Researcher: The target is the HTH-type transcriptional regulator VirS from Microbulbifer, with this sequence: MNQIQPDQDSLSEDKPLQQARLSGDPNILDQLLAPPEATSFGIAARVIDVLEQRIGKASLAIRPVASDLSMSTRTLQRRLQEHNLSFAALRDHVRFRHAVHFLKDTALSVDGISRILDFSDRTSFTSAFKRWTGMSPTGYRRQVRQRF

The starting design is a 73-residue minibinder: MLTDYEKFISIAFVIIHKVAKEQGEGQEVMREASFYGPENEKISDKKILKKYLKNKKFKKKFLKIYKKNFLGQ

How does it sit on the target?

Modeller: All structures and outcomes here are computed predictions, not assay measurements. On binder helix 1, F8 meets the target's L32, L33, P36 and F41, I11 meets its A44, A45 and I48, and V14 its A89, L90 and H93. Helix 2 lies against target F96, W132 and Y140. Helices 3 and 4 cover target L29, L32 and L33, with helix 4 also reaching H83 and N84. This design is our first template, the running best to which mutations are added.

Researcher: Do the binder mutations Q27W and L63W together favour or disfavour binding?

Modeller: They are predicted to disfavour it. Q27 hydrogen-bonds to the backbone of target K130 and R131, whereas W27 only grazes R131 and W132. W63 touches target I28 and L32 as the leucine does. The binder shifts, suggesting that the added bulk fits poorly, though neither tryptophan can be blamed alone.

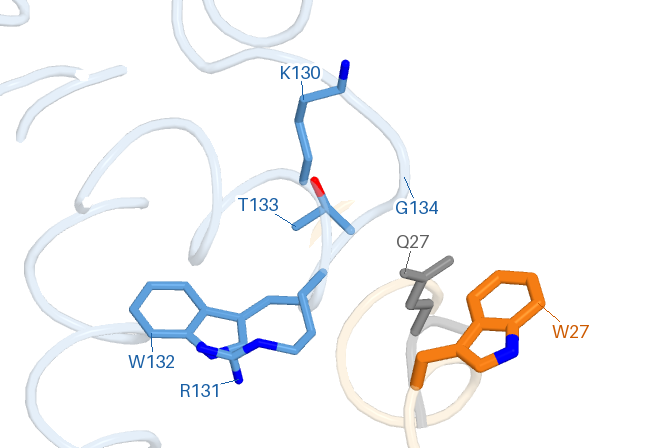
Q27W beside target K130 to G134, with the old side chain gray, the new one orange and target residues blue. Each close-up shows one of several predicted models, with close polar atoms joined by dashes; only those that persist from model to model count as bonds in the text.

Researcher: Does S34A with S44G strengthen or weaken the complex?

Modeller: It strengthens the modelled complex, and this mutant becomes the template. On helix 2, A34 keeps target F96 and Y140 but gives up V100 and a backbone hydrogen bond to K104. Position 44 has no lasting contact either way. Elsewhere, binder S10 gains a hydrogen bond to target H93, and binder Y36 loses one to K104. Alanine may suit the aromatic patch better than polar serine, but its effect is not isolated.

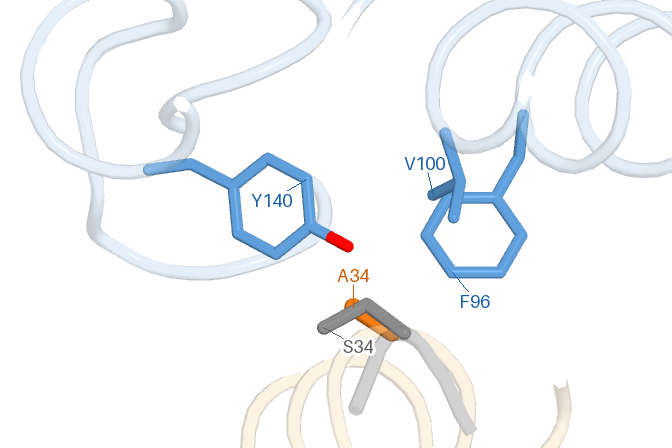
S34A with target F96, V100 and Y140.

Researcher: True or false: S10Q with V14Q would boost affinity.

Modeller: False; predicted affinity goes down. Q10 loses serine's hydrogen bond to target H93 and leans on R97. Q14 keeps valine's partners, target L90 and H93, and adds L85 and A89, while the binder changes position. Longer polar side chains may fit this face of helix 1 badly, despite reaching further.

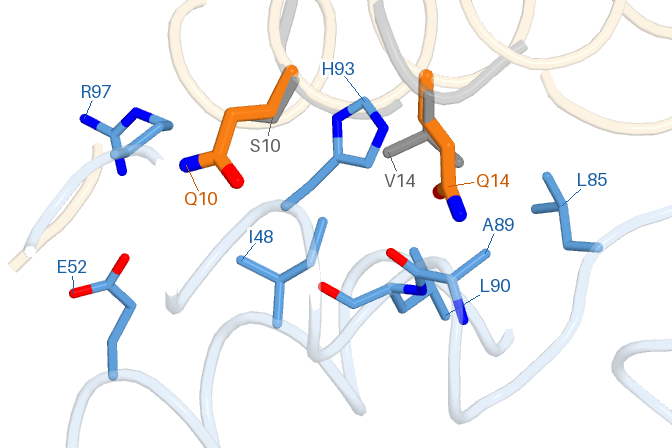
V14Q and S10Q among target L85, A89, L90, H93 and R97.

Researcher: Is K59F favourable or unfavourable for binding?

Modeller: Neither, in the prediction, so the template stays. K59 on helix 4 only brushes target I28, while F59 rests against L32. That hydrophobic pairing looks reasonable, and the contacts don't explain why it brings no gain.

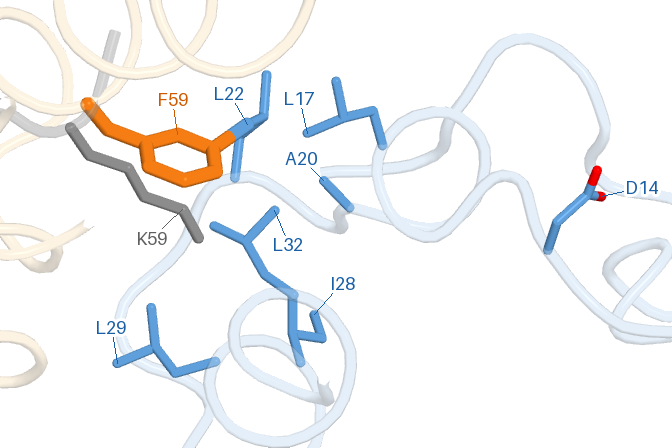
K59F near target L22, I28, L29 and L32.

Researcher: Is the complex stronger or weaker with K18Y and L49W?

Modeller: Its computed strength is about the same. Y18 loses the lysine's contact with target N84. W49 settles against target L29 and L32, where the leucine only skims L33, and the binder shifts. A loss and a gain may cancel.

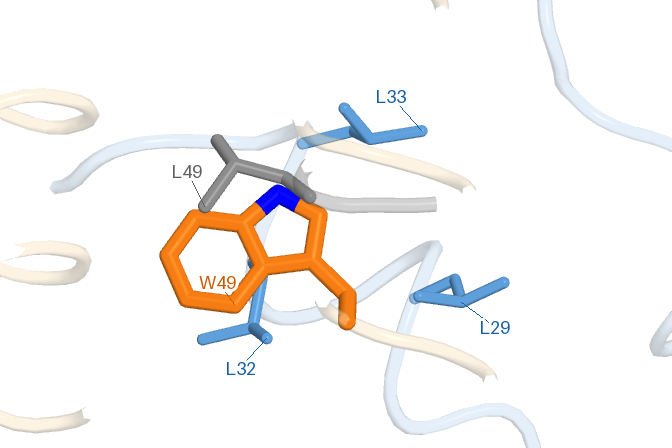
L49W with target L29, L32 and L33.

Researcher: Would D4K with A12V raise affinity?

Modeller: Yes, predicted affinity goes up, and both helix 1 mutations join the template. D4 touches target A38 and F41, while K4 keeps just F41. V12 lightly meets target L32 and L33, where alanine has no stable contact. The binder resettles, bringing its K46 and L49 onto target L29 and giving K46 a salt bridge to target D30. The benefit may come from that repositioning, and cannot be assigned to either mutation.

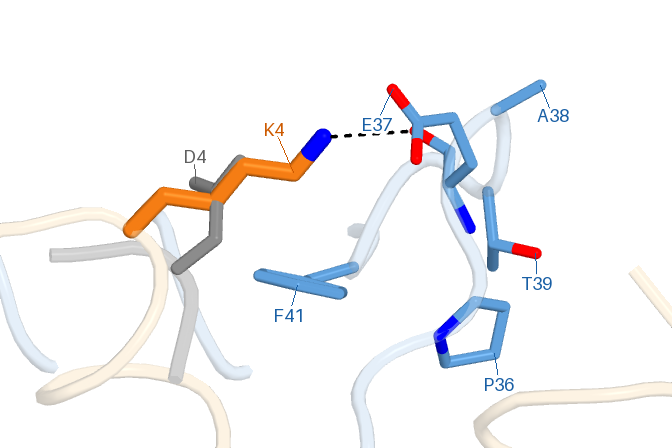
D4K beside target P36, E37, A38, T39 and F41.

Researcher: Does Y5L help or hinder binding?

Modeller: It is expected to do neither. Leucine lies against target P35 just as tyrosine does, which suggests that this contact needs no aromatic ring. The template keeps Y5.

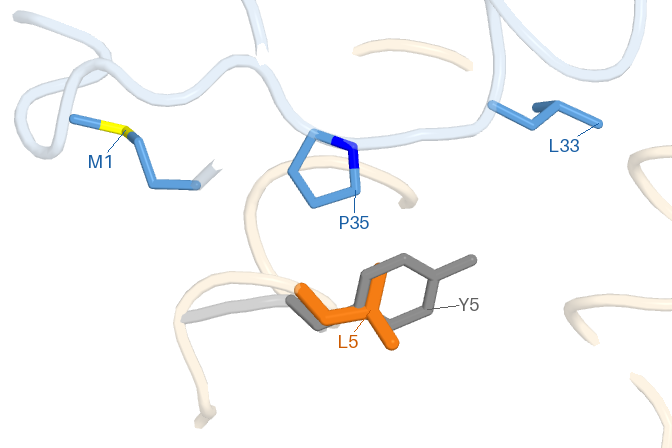
Y5L with target M1, L33 and P35.

Researcher: Does D45V strengthen or weaken the complex?

Modeller: It strengthens it in the model, and is carried forward. On helix 3, D45 forms a salt bridge with target R97; V45 gives that up and only grazes L33. Meanwhile binder P38 comes to rest on target R97 and V100, and binder Y5 hydrogen-bonds to the backbone of L33, although binder F35 leaves target M135 and Y140. This single mutation earns the credit, probably through adjustments elsewhere, since the valine itself touches so little.

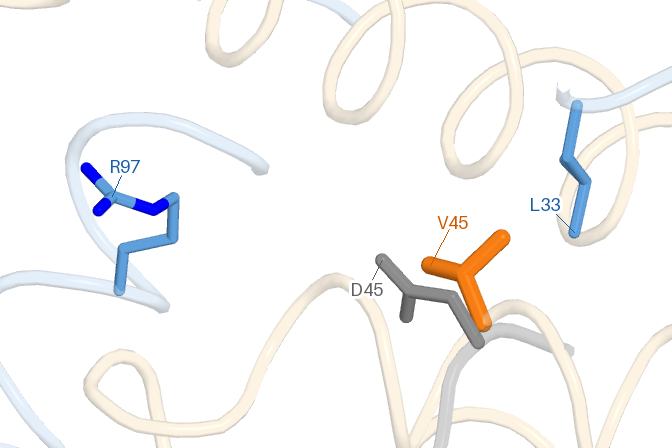
D45V with target L33 and R97.

Researcher: True or false: Q27E with F35K would increase affinity.

Modeller: False; computed affinity stays level. E27 loses the hydrogen bonds to the backbone of target K130 and R131, as glutamate lacks glutamine's amide donor. F35 has only a glancing contact with target K104, and K35 has no lasting partner. Those hydrogen bonds appear dispensable.

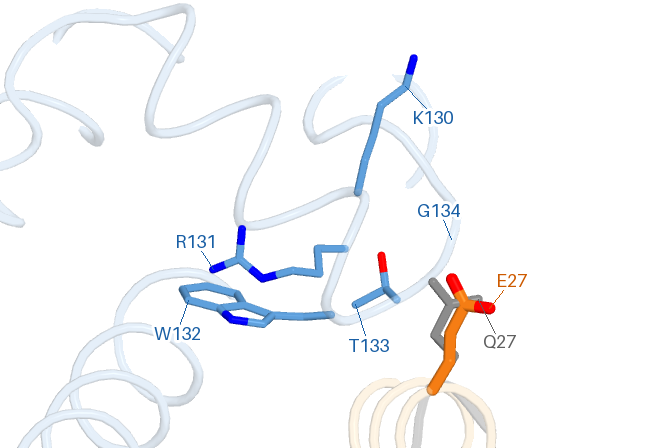
Q27E beside target K130, R131, W132, T133 and G134.

Researcher: Do S10N and R31L favour or disfavour binding?

Modeller: They do neither, by the prediction. N10 preserves serine's hydrogen bond to target H93 and also nestles against it. L31 trades arginine's hydrogen bond to the backbone of target T133 for nonpolar contact with M135. A short polar residue seems sufficient at position 10.

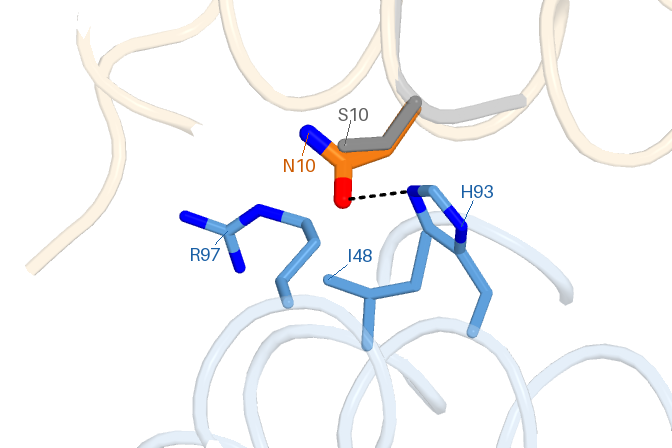
S10N with target I48, H93 and R97.

Researcher: What do F8K and K46L do to the strength of the complex?

Modeller: They leave its modelled strength about unchanged. F8 lies among target L33, A34, P36 and F41; K8 keeps P36 and hydrogen-bonds to the backbone of L32 and A34. L46 retains target L29 and L33 but loses the salt bridge to D30. Binder Y5 spreads onto target L33, A34 and P36, perhaps making up for the missing ring.

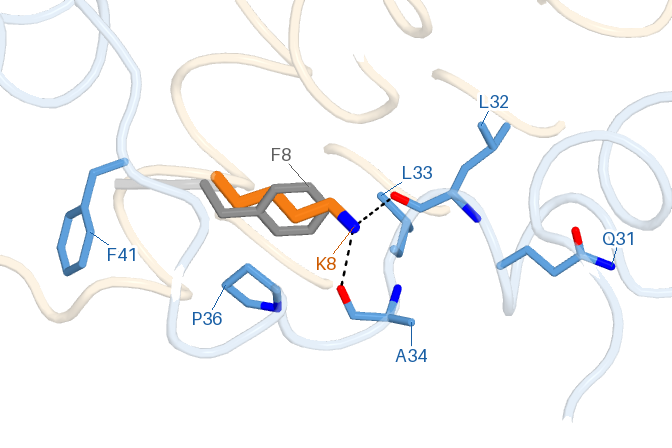
F8K among target L32, L33, A34, P36 and F41.

Researcher: True or false: N69I would boost affinity.

Modeller: False; predicted affinity holds steady. On helix 4, N69 touches target H83 and hydrogen-bonds to its backbone. Isoleucine cannot make that bond but touches both H83 and L85, apparently an even exchange.

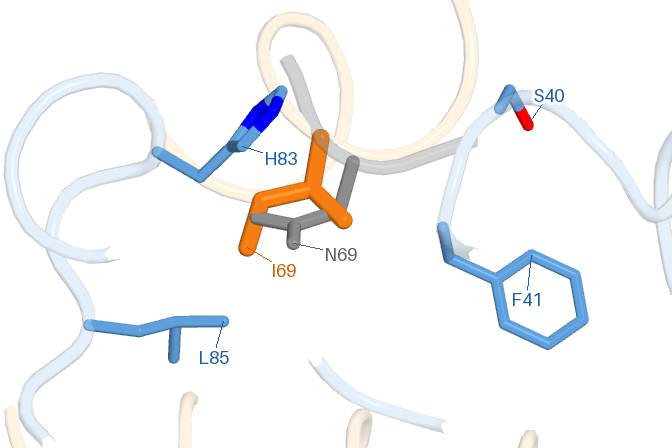
N69I with target S40, F41, H83 and L85.

Researcher: Does E39K work for or against binding?

Modeller: Neither way, in the model. Binder E39 forms a salt bridge with target K104 but sits near the like charge of D105. K39 pairs with D105 instead. With opposite charges side by side on the target, this loop position seems able to use either.

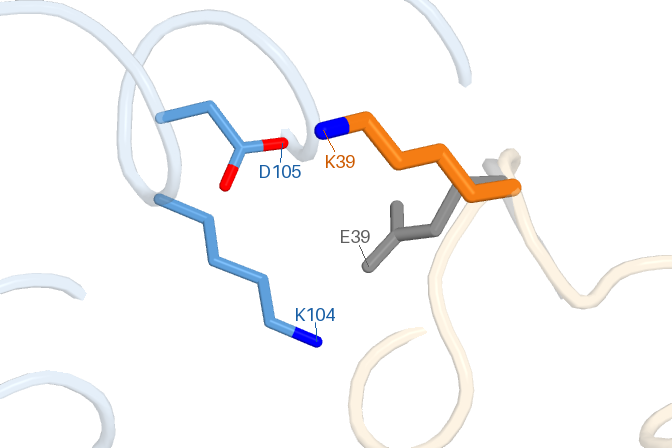
E39K beside target K104 and D105.

Researcher: Do I11L and K59I tighten or loosen the complex?

Modeller: They are predicted to do neither. L11 meets the same target residues as isoleucine, A44, A45 and I48, so a similarly sized aliphatic side chain seems acceptable. Position 59 merely swaps a faint contact with target I28 for one with L22.

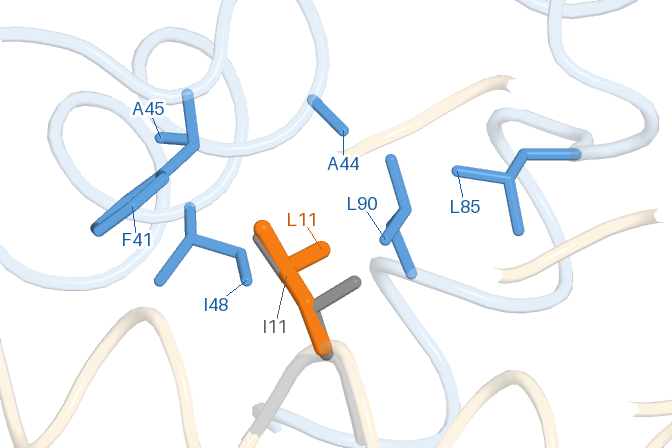
I11L among target F41, A44, A45, I48, L85 and L90.

Researcher: Is it true that I11Y with Y66L would raise affinity?

Modeller: No, computed affinity falls. Y11 keeps target A44 but leaves A45 and I48 for F41 and L85. L66 still touches target L32 but lacks tyrosine's hydrogen bond to its backbone, and binder Y5 and K68 lose hydrogen bonds too. Tyrosine may be too large at position 11, or the bond from 66 may matter; this mutant cannot separate the two.

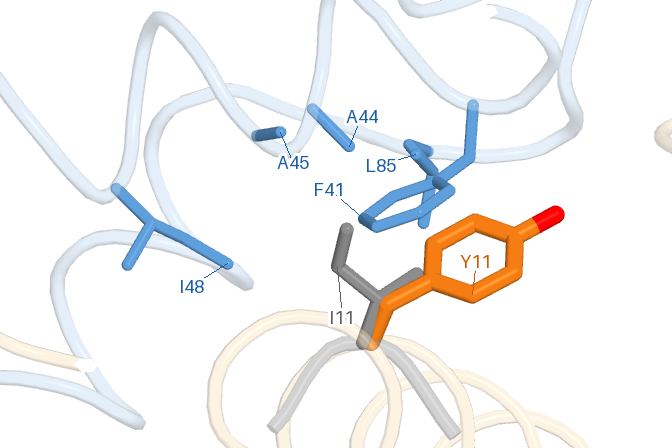
I11Y among target F41, A44, A45, I48 and L85.

Researcher: Does Q27E with K42E favour or disfavour binding?

Modeller: Neither, as modelled. E27 again gives up the backbone hydrogen bonds to target K130 and R131, here resting on T133 and G134. Position 42 has no lasting target contact with either charge. This supports the idea that position 27 can do without those bonds.

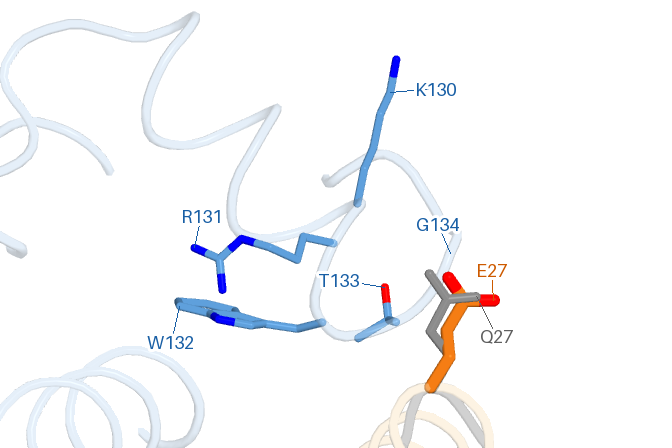
Q27E with target K130 through G134.

Researcher: Do V14P and E41L strengthen or weaken the complex?

Modeller: They weaken the predicted complex. P14 still touches target L90 and H93, but proline may distort helix 1, where S10 loses its hydrogen bond to target H93 and I11 leaves target I48. Binder E41 hydrogen-bonds to H93 and forms a salt bridge with target R97, while L41 scarcely reaches R97. Either mutation could be responsible.

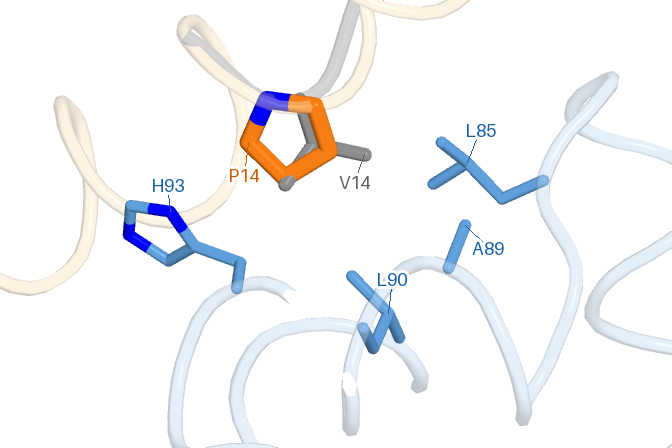
V14P with target L85, A89, L90 and H93.

Researcher: Which design ranks best overall?

Modeller: The template carrying D4K, A12V, S34A, S44G and D45V, which is predicted to bind far better than the start, with a confidently modelled interface. Its sequence is: MLTKYEKFISIVFVIIHKVAKEQGEGQEVMREAAFYGPENEKIGVKKILKKYLKNKKFKKKFLKIYKKNFLGQ

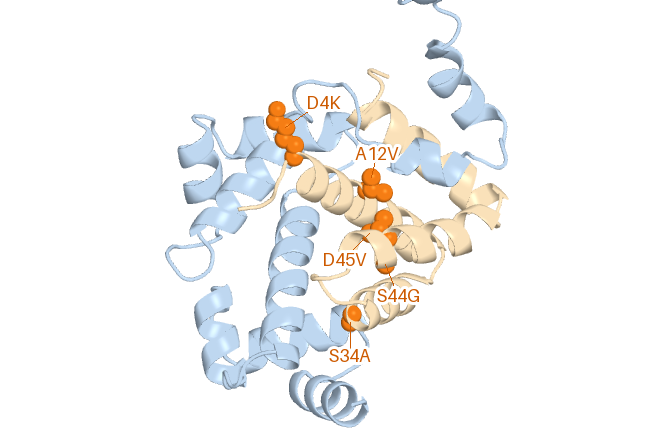
The whole final complex, with the target pale blue, the binder pale orange and side chains that differ from the start as orange spheres.

Researcher: What does this target want from a binder?

Modeller: The predictions favour nonpolar side chains on its hydrophobic patches. That means isoleucine or leucine at binder position 11 against target A44, A45 and I48, valine at 14 against target L90 and H93, and binder M30 and A34 against target F96. Binder K46, L49, L63 and Y66 cover the patch of target L29, L32 and L33. Target H93 and R97 appear to prefer polar partners, with serine or asparagine at binder position 10 and glutamate at 41. Yet valine is favoured over aspartate at 45, so not every salt bridge is worth keeping.

The models tolerate the alternatives at binder positions 5, 39, 59 and 69, without any gain. They disfavour tryptophans at 27 and 63, glutamines at 10 and 14, I11Y with Y66L, and V14P with E41L. Those all come as pairs, so the advice is an inference: avoid extra bulk where the fit is already close, keep helix 1 free of proline, and preserve the hydrogen bonds to target H93.